# Substitutions in a nanobody modelled against a metal-binding protein

The nanobody covered two neighbouring features of its target, a metal-binding protein: the largely nonpolar face of a helix, and an acidic loop leading into another helix. All structures and effects on binding described here came from computational models, and none was measured.

Target sequence: MTSTSSSLNEKTDRDTAPGVVVYVCRSCRSEADPNADPRTGATLAQAAVALGQAEGVDVRSVNCLANCKRGLSAAVRSADGWSYMFGSLSEDDAADLLVGARLLSSAPDGLMPWRGRPDSLKRGLVARIPPLNFTEET

Starting nanobody sequence: EVQLVESGGGLVQPGGSLRLSCAASGYDTSFLFTGWYRQAPGKGREFVAAIFRSGRTYYADSVKGRFTISRDNSKNTVYLQMNSLRAEDTAVYYCAALYLLGLAKIYWGQGTQVTVSS

Structure prediction before any mutation:
Amino acid sequence: MTSTSSSLNEKTDRDTAPGVVVYVCRSCRSEADPNADPRTGATLAQAAVALGQAEGVDVRSVNCLANCKRGLSAAVRSADGWSYMFGSLSEDDAADLLVGARLLSSAPDGLMPWRGRPDSLKRGLVARIPPLNFTEET
Amino acid sequence: EVQLVESGGGLVQPGGSLRLSCAASGYDTSFLFTGWYRQAPGKGREFVAAIFRSGRTYYADSVKGRFTISRDNSKNTVYLQMNSLRAEDTAVYYCAALYLLGLAKIYWGQGTQVTVSS
Repeated sequence: MTSTSSSLNEKTDRDTAPGVVVYVCRSCRSEADPNADPRTGATLAQAAVALGQAEGVDVRSVNCLANCKRGLSAAVRSADGWSYMFGSLSEDDAADLLVGARLLSSAPDGLMPWRGRPDSLKRGLVARIPPLNFTEET
Repeated sequence: EVQLVESGGGLVQPGGSLRLSCAASGYDTSFLFTGWYRQAPGKGREFVAAIFRSGRTYYADSVKGRFTISRDNSKNTVYLQMNSLRAEDTAVYYCAALYLLGLAKIYWGQGTQVTVSS
């Protein structure tokens, strides 16, 4: 059966990254195209949201992640694991954010694995944030 | 109104080749993204390949080296060349395009069946 835009209501999309949300800054500008209209960050956010709907990843647009000097920016947030902040992204990196979300969601230790991580999410890593009830041991 | 029409699906033996086409009509469209997804019976929809407006291409790991996506802007058409086909490539293949006029919207084709069977 063919898919149409009217199948947005279909629950065919298993959540392929359960417990993870991607937030993408829509206000960022890139150094490569600082005068783009719409802003390059808005283009990335729109692409990531749309691809998330197609691939079963929860992606949300955010006005600002306070990282526009290192734009474009996104965060991959985990309910139970570590959360990750990225900068230096380009508008073509939307699919990579979805890969990162799935990697994090399926990681048994709650850390986004290096193996299989897209280059944009290695190069662009700004910080990782421990889970809410993290306690450092030994 | 933007419409996507897939063609080129069919029945093929393992190791064979098919070329899928996705022709876009409607407005003058530099889609940010045009790509292919597939859905096998009883499975979720899976990303296959995409070409971005910049010309950058992206492939699922399962198809790298076997599938090639390309674009002919004069015909407003995106192609998926599928070589070395395997039984696990059997699926309905959907063209999808992200159009950024106003609100972002993904347009989907109706799908074309690809069956790889000996």

Residues are numbered sequentially along each chain, without an antibody numbering scheme. In the starting model, the binder's CDR3, F33 of CDR1 and several framework residues lay along the target helix from Q46 to E55. CDR2 faced the target's E91, D92, D93 and A95, and the binder's L32 spanned the two regions. Each mutant was made from the best design so far and compared with it.

## L100R/L101G/L103E

The CDR3 mutant L100R/L101G/L103E greatly increased predicted affinity. The binder's L100 had only grazed the target's T43 and Q46, and L101 and L103 had no stable partners. In a shifted pose, R100 formed a salt bridge with the target's E91, while G101, E103 and the unchanged Y99 made backbone hydrogen bonds to the target's Q46. Trading underused leucines for charge pairing and a well-placed backbone probably helped, although the individual contributions were not separated. All three substitutions were carried forward.

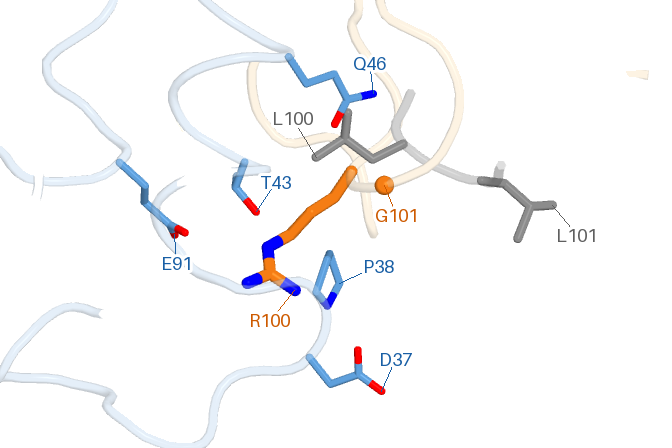
L100R and L101G near the target's T43, Q46 and E91, with old side chains in gray, new ones in orange and target residues in blue. Each close-up shows one of several predicted models, with close polar atoms joined by dashes; a bond that most other predictions lack is treated as absent in the text.

## R56K/Y58N

In CDR2, R56K/Y58N was predicted to be strongly beneficial. K56 kept the arginine's salt bridges with the target's D93 and D96 and also rested against D92. N58 retained the tyrosine's contact with A95 and hydrogen bond to D96, but gave up its bond to the D92 backbone. Elsewhere, the binder's L32 gained contact with E91, and I106 with L51. The smaller side chains may have let the nanobody seat more closely. Both were kept, making this the best design so far.

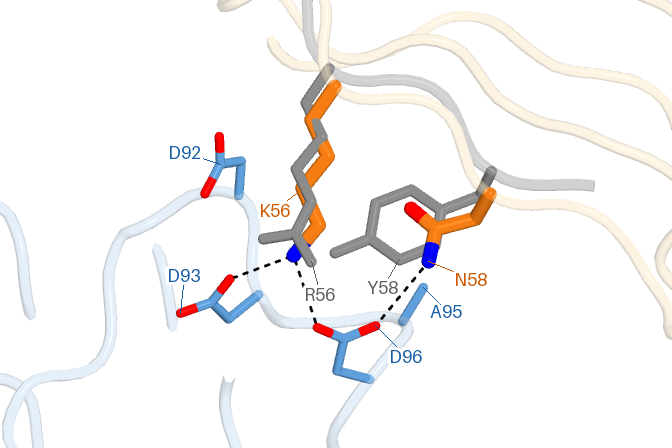
R56K and Y58N beside the target's D92, D93, A95 and D96.

## F52K/L98K

Predicted affinity fell sharply with F52K/L98K. The binder's K52 formed salt bridges with the target's D93 and D96 but lost the phenylalanine's contact with A95. In CDR3, K98 touched only A47, where leucine had covered Q46, A47 and A50. The pose moved, and the framework's Y37 lost contact with the target's A54, as did F47 with E55. The added charge pairing apparently could not offset poorer packing, and a lysine beside the helix alanines was probably unfavorable. The mutant was discarded.

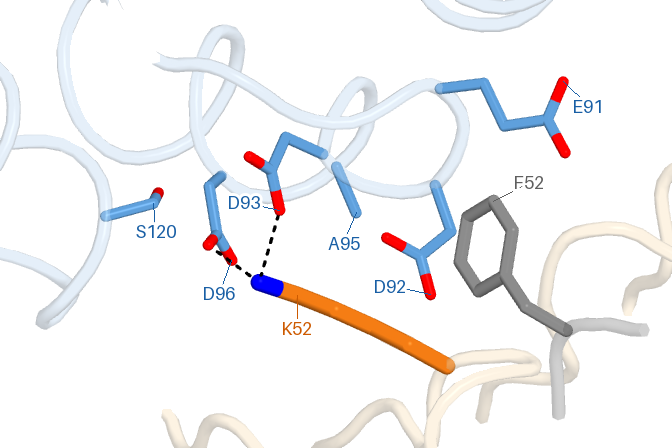
F52K near the target's E91, D92, D93, A95 and D96.

## F33S/K105H

F33S/K105H was predicted to diminish binding greatly and was not retained. The binder's F33 had lain against the target's L51, a hydrophobic contact that the small, polar serine did not maintain. H105 lost the lysine's marginal contact with A50. As the pose shifted, the binder's L98 withdrew from Q46 and A50, and Y99 lost its bond to Q46. Uncovering L51 was the likelier cause, since K105 had made so little contact.

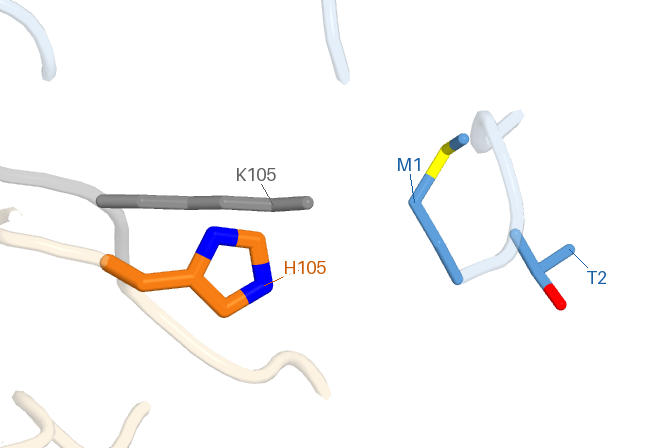
K105H with the target's M1 and T2.

## N58L/I106H

A large decrease in predicted affinity followed N58L/I106H, which was set aside. No reliable binding pose emerged, so the new contacts were unknown. Leucine could not have reproduced the side-chain hydrogen bond from the binder's N58 to the target's D96. Histidine put a polar ring where I106 had covered the nonpolar A50 and L51. Either mismatch could have contributed.

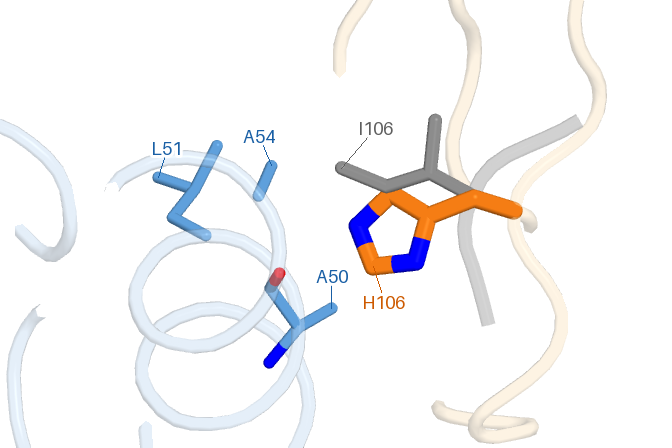
I106H near the target's A50, L51 and A54, with the mutant laid onto the earlier design's pose.

## S54F/N58S/L98N

S54F/N58S/L98N was predicted to be about neutral. The binder's F54 lay against the target's E91 and D92 and, like the serine, hydrogen-bonded to D92, in this case through backbone. S58 lost the bond to D96, whereas N98 hydrogen-bonded to Q46 and still touched A50. The binder's L32 and F33 gained contacts on the helix, but the R100 salt bridge and G101 hydrogen bond disappeared. Gains and losses seemed to cancel, and the best design so far was unchanged.

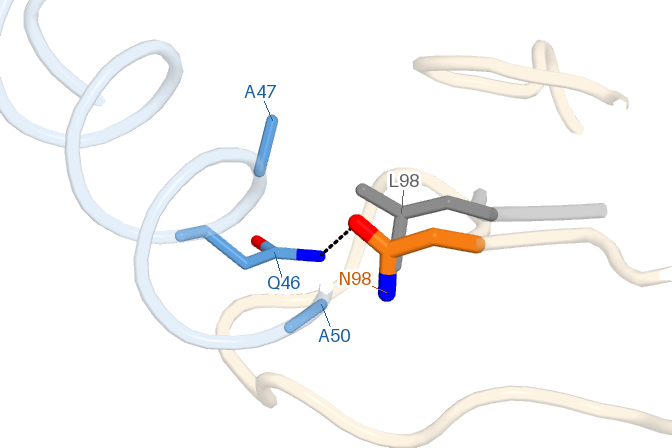
L98N against the target's Q46, A47 and A50.

## G102D/Y107E

With G102D/Y107E, predicted affinity decreased, and neither substitution was adopted. The binder's G102 had only brushed the target's Q46, Y107 had no stable partner, and neither acidic replacement found one. The pose shifted, separating the binder's L32 from E91. Direct contacts explained little here, though added negative charge may have suited the acidic target surface poorly.

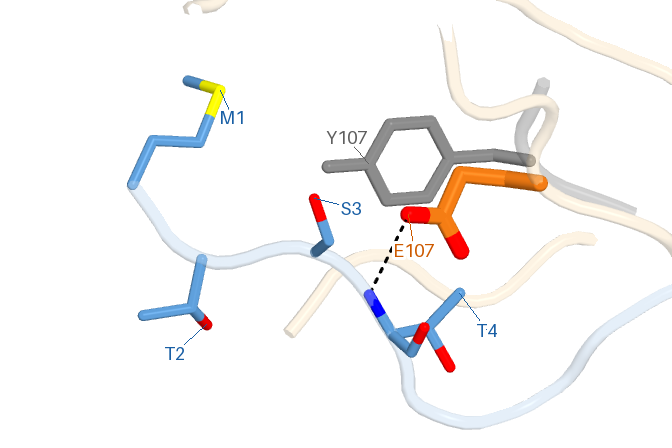
Y107E with the target's M1, T2, S3 and T4.

## S54D/Y107K

S54D/Y107K was predicted to be strongly deleterious and was dropped. The complex could not be modelled with confidence. The binder's S54 had hydrogen-bonded to the target's D92, so an aspartate there would have brought two carboxylates together. That repulsion was a plausible explanation, as Y107 had lacked a lasting contact, but an effect of K107 could not be excluded.

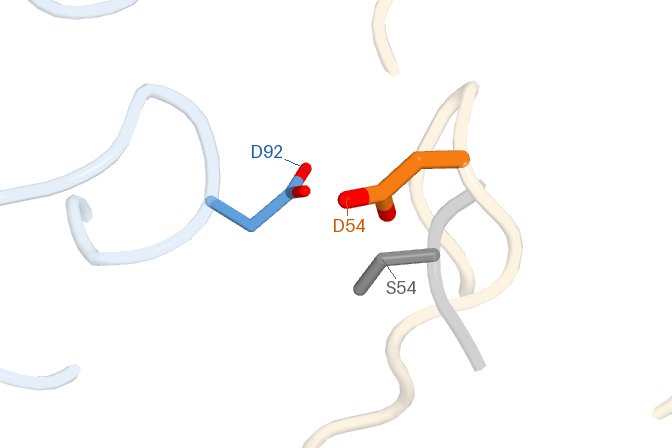
S54D next to the target's D92.

## L32F/S54I/G102F

Predicted affinity dropped steeply for L32F/S54I/G102F, which gave no dependable pose and was rejected. The binder's L32 had fitted against the target's T43 and E91, where a ring may have been too large. I54 removed the hydroxyl beside D92, although the earlier F54 mutant had tolerated that loss. F102 added bulk near Q46 and may have restricted the CDR3 backbone.

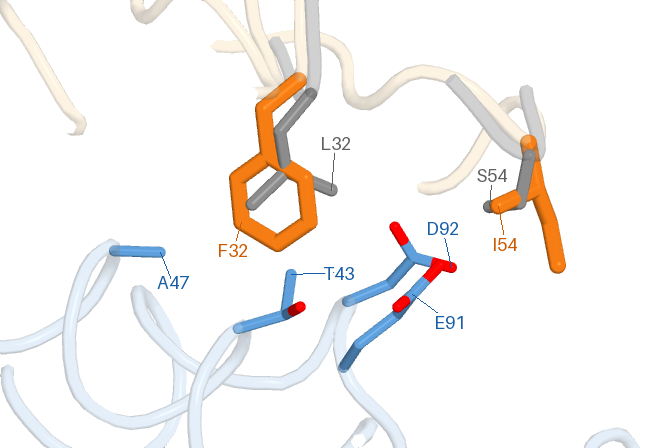
L32F and S54I near the target's T43, A47, E91 and D92.

## L98A/Y99D/G102K

For L98A/Y99D/G102K, the models predicted much weaker binding. The binder's A98 only skimmed the target's A50, leaving most of the leucine's footprint on the helix uncovered. D99 lost the backbone hydrogen bond to Q46, and K102 remained as peripheral as the glycine. In the altered pose, the binder's L32 left T43 and E91, and F52 left D92. Loosening CDR3 thus appeared to disturb the other loops, and the mutant went no further.

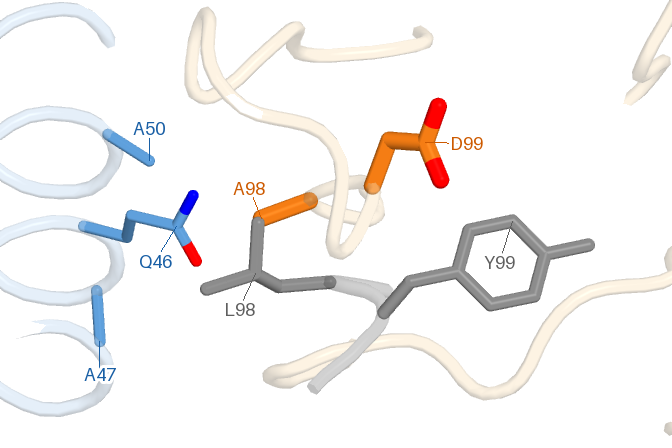
L98A and Y99D beside the target's Q46, A47 and A50.

## F33M/F52Q/S54P

F33M/F52Q/S54P was predicted to diminish binding substantially and was not kept. The binder's M33 preserved contact with the target's L51. Q52 replaced the ring's packing against D92 and A95 with a hydrogen bond to the D92 backbone, while P54 touched D92 without bonding to it. The pose changed, and the binder's N58 lost both A95 and D96. This pattern suggested that the damage arose mainly in CDR2.

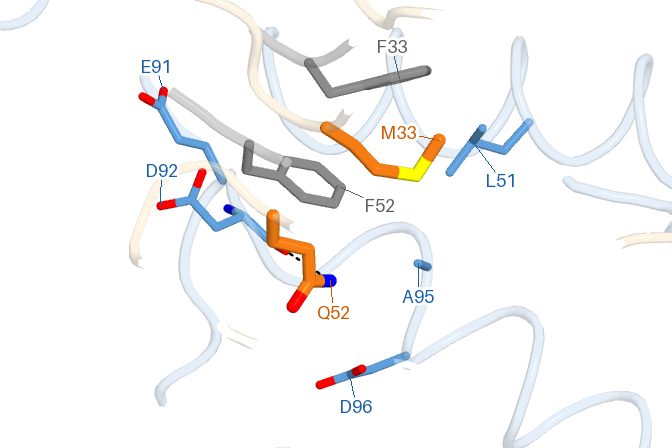
F52Q and F33M near the target's L51, E91, D92, A95 and D96.

## F52T/K56N/R100Y

The mutant F52T/K56N/R100Y had far lower predicted affinity and was abandoned. Its pose was too uncertain to interpret. The substitutions removed the binder's ring against the target's D92 and A95, the lysine paired with D93 and D96, and the arginine paired with E91. Together they probably left too little complementarity to the acidic patch.

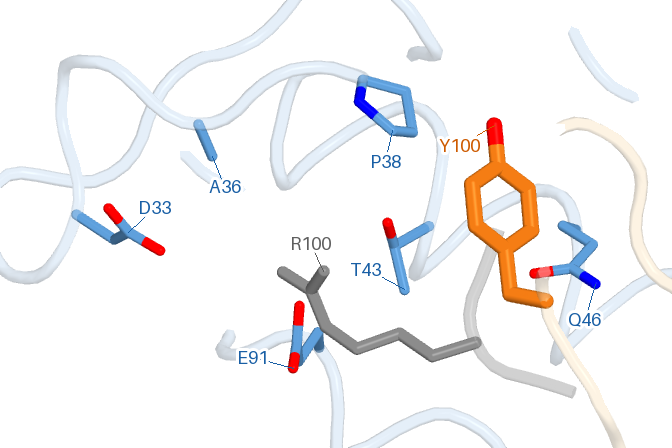
R100Y near the target's P38, T43, Q46 and E91, with the mutant superimposed on the earlier design's pose.

## F52L/G101P

A strongly deleterious effect was predicted for F52L/G101P, leaving the best design so far in place. No trustworthy pose was obtained. Leucine kept the binder's position 52 hydrophobic but lacked the flat ring that had met the target's D92 and A95. Proline, which is rigid and has no backbone NH, may have disrupted the hydrogen bond from the binder's G101 to Q46.

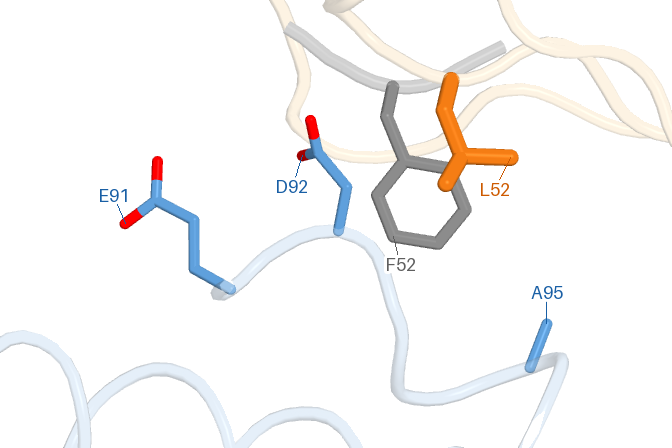
F52L beside the target's E91, D92 and A95.

## F52I/R100T/E103D

F52I/R100T/E103D lowered predicted affinity considerably and was discarded. The binder's I52 reached the target's D92 but not A95. T100 lost the salt bridge with E91, and D103 lost the backbone bond to Q46. In the shifted pose, the binder's R53 paired with E91 instead, while L98 and Y99 disengaged from Q46. The replacement salt bridge apparently did not compensate for the looser fit.

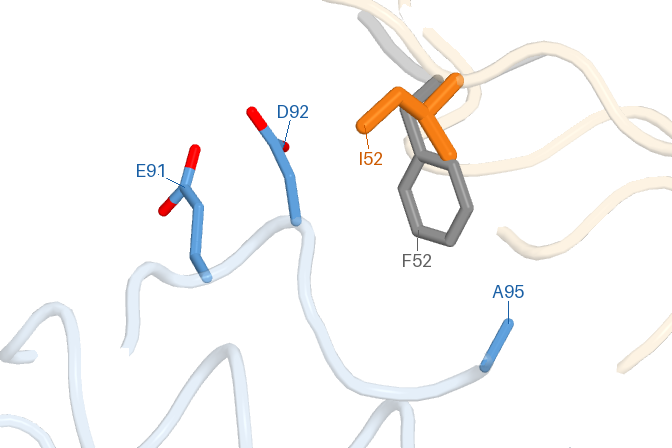
F52I near the target's E91, D92 and A95.

## F33W/F52T/G102K

Binding was predicted to diminish sharply with F33W/F52T/G102K, so it was not carried forward. The binder's W33 still covered the target's L51, and K102 stayed marginal to Q46. T52 touched D92 but, unlike phenylalanine, missed A95. As the pose moved, the binder's K56 lost D92, N58 lost A95 and L98 lost Q46. This was consistent with the F52 ring helping to seat CDR2.

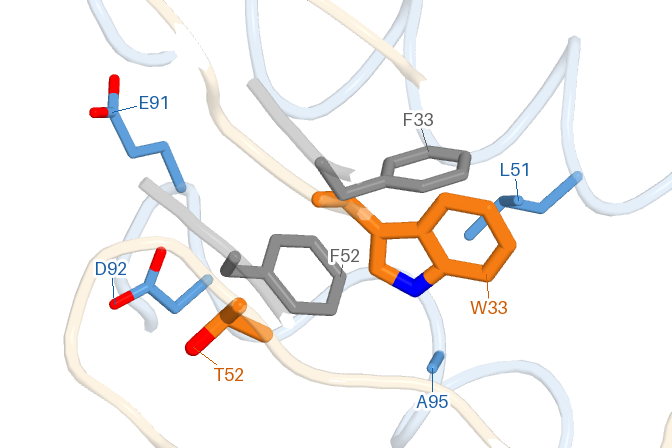
F52T and F33W near the target's L51, E91, D92 and A95.

## R100S/E103R

R100S/E103R was predicted to be deleterious and was not adopted. Neither new binder residue held a stable contact, so both the salt bridge from R100 to the target's E91 and the backbone bond from E103 to Q46 were lost. The pose shifted, and the binder's Y99 and G101 also released Q46, although R53 took up E91. An arginine elsewhere in CDR3 did not appear to replace the one at position 100.

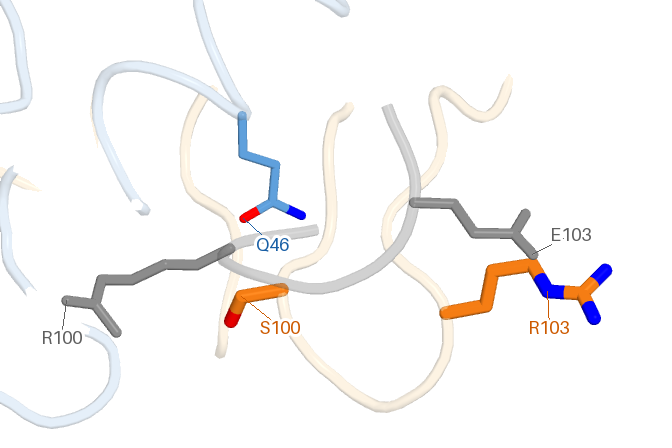
R100S and E103R near the target's Q46, with the old binder laid onto the new pose.

## Overall best design and target preferences

The best design overall was R56K/Y58N/L100R/L101G/L103E, which had a confidently modelled interface and much higher predicted affinity than the starting nanobody.

Final nanobody sequence: EVQLVESGGGLVQPGGSLRLSCAASGYDTSFLFTGWYRQAPGKGREFVAAIFRSGKTNYADSVKGRFTISRDNSKNTVYLQMNSLRAEDTAVYYCAALYRGGEAKIYWGQGTQVTVSS

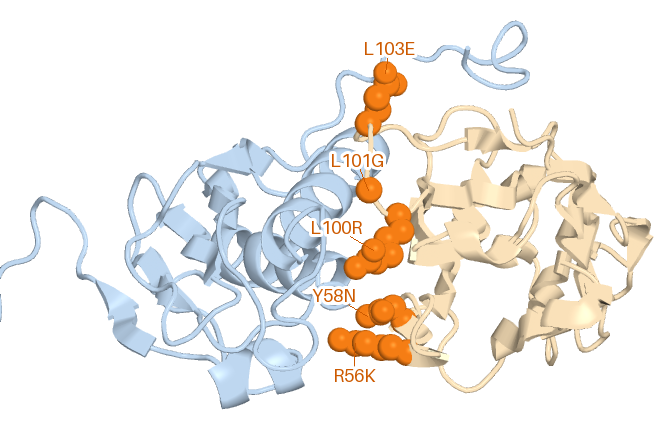
The final complex, with the target in pale blue, the binder in pale orange and side chains that differ from the start as orange spheres.

Because substitutions were always combined, preferences at single positions remained inferences. At the target's acidic patch, the predictions favored basic binder residues, with R100 facing E91 and K56 facing D93 and D96. They also favored hydrogen bonding from position 54 to D92 and from a compact N58 to D96. Between these sat the aromatic F52, covering D92 and A95, and every mutant that replaced it had much lower predicted affinity.

Along the target helix, the predictions favored nonpolar cover of A47, A50 and L51 by the binder's L98, I106 and F33, with the framework's Y37, F47 and W108 over A54 and E55. They also favored a CDR3 shape that let Y99, G101 and E103 make backbone hydrogen bonds to Q46. Polar N98 and bulky F54 were tolerated together in one mutant, without predicted gain.

The models argued against an acid beside the target's D92, lysine or alanine at binder position 98, polar residues over L51, and replacing the glycines at 101 and 102. Additional salt bridges brought no predicted benefit when they came at the expense of packing or the hydrogen bonds to Q46.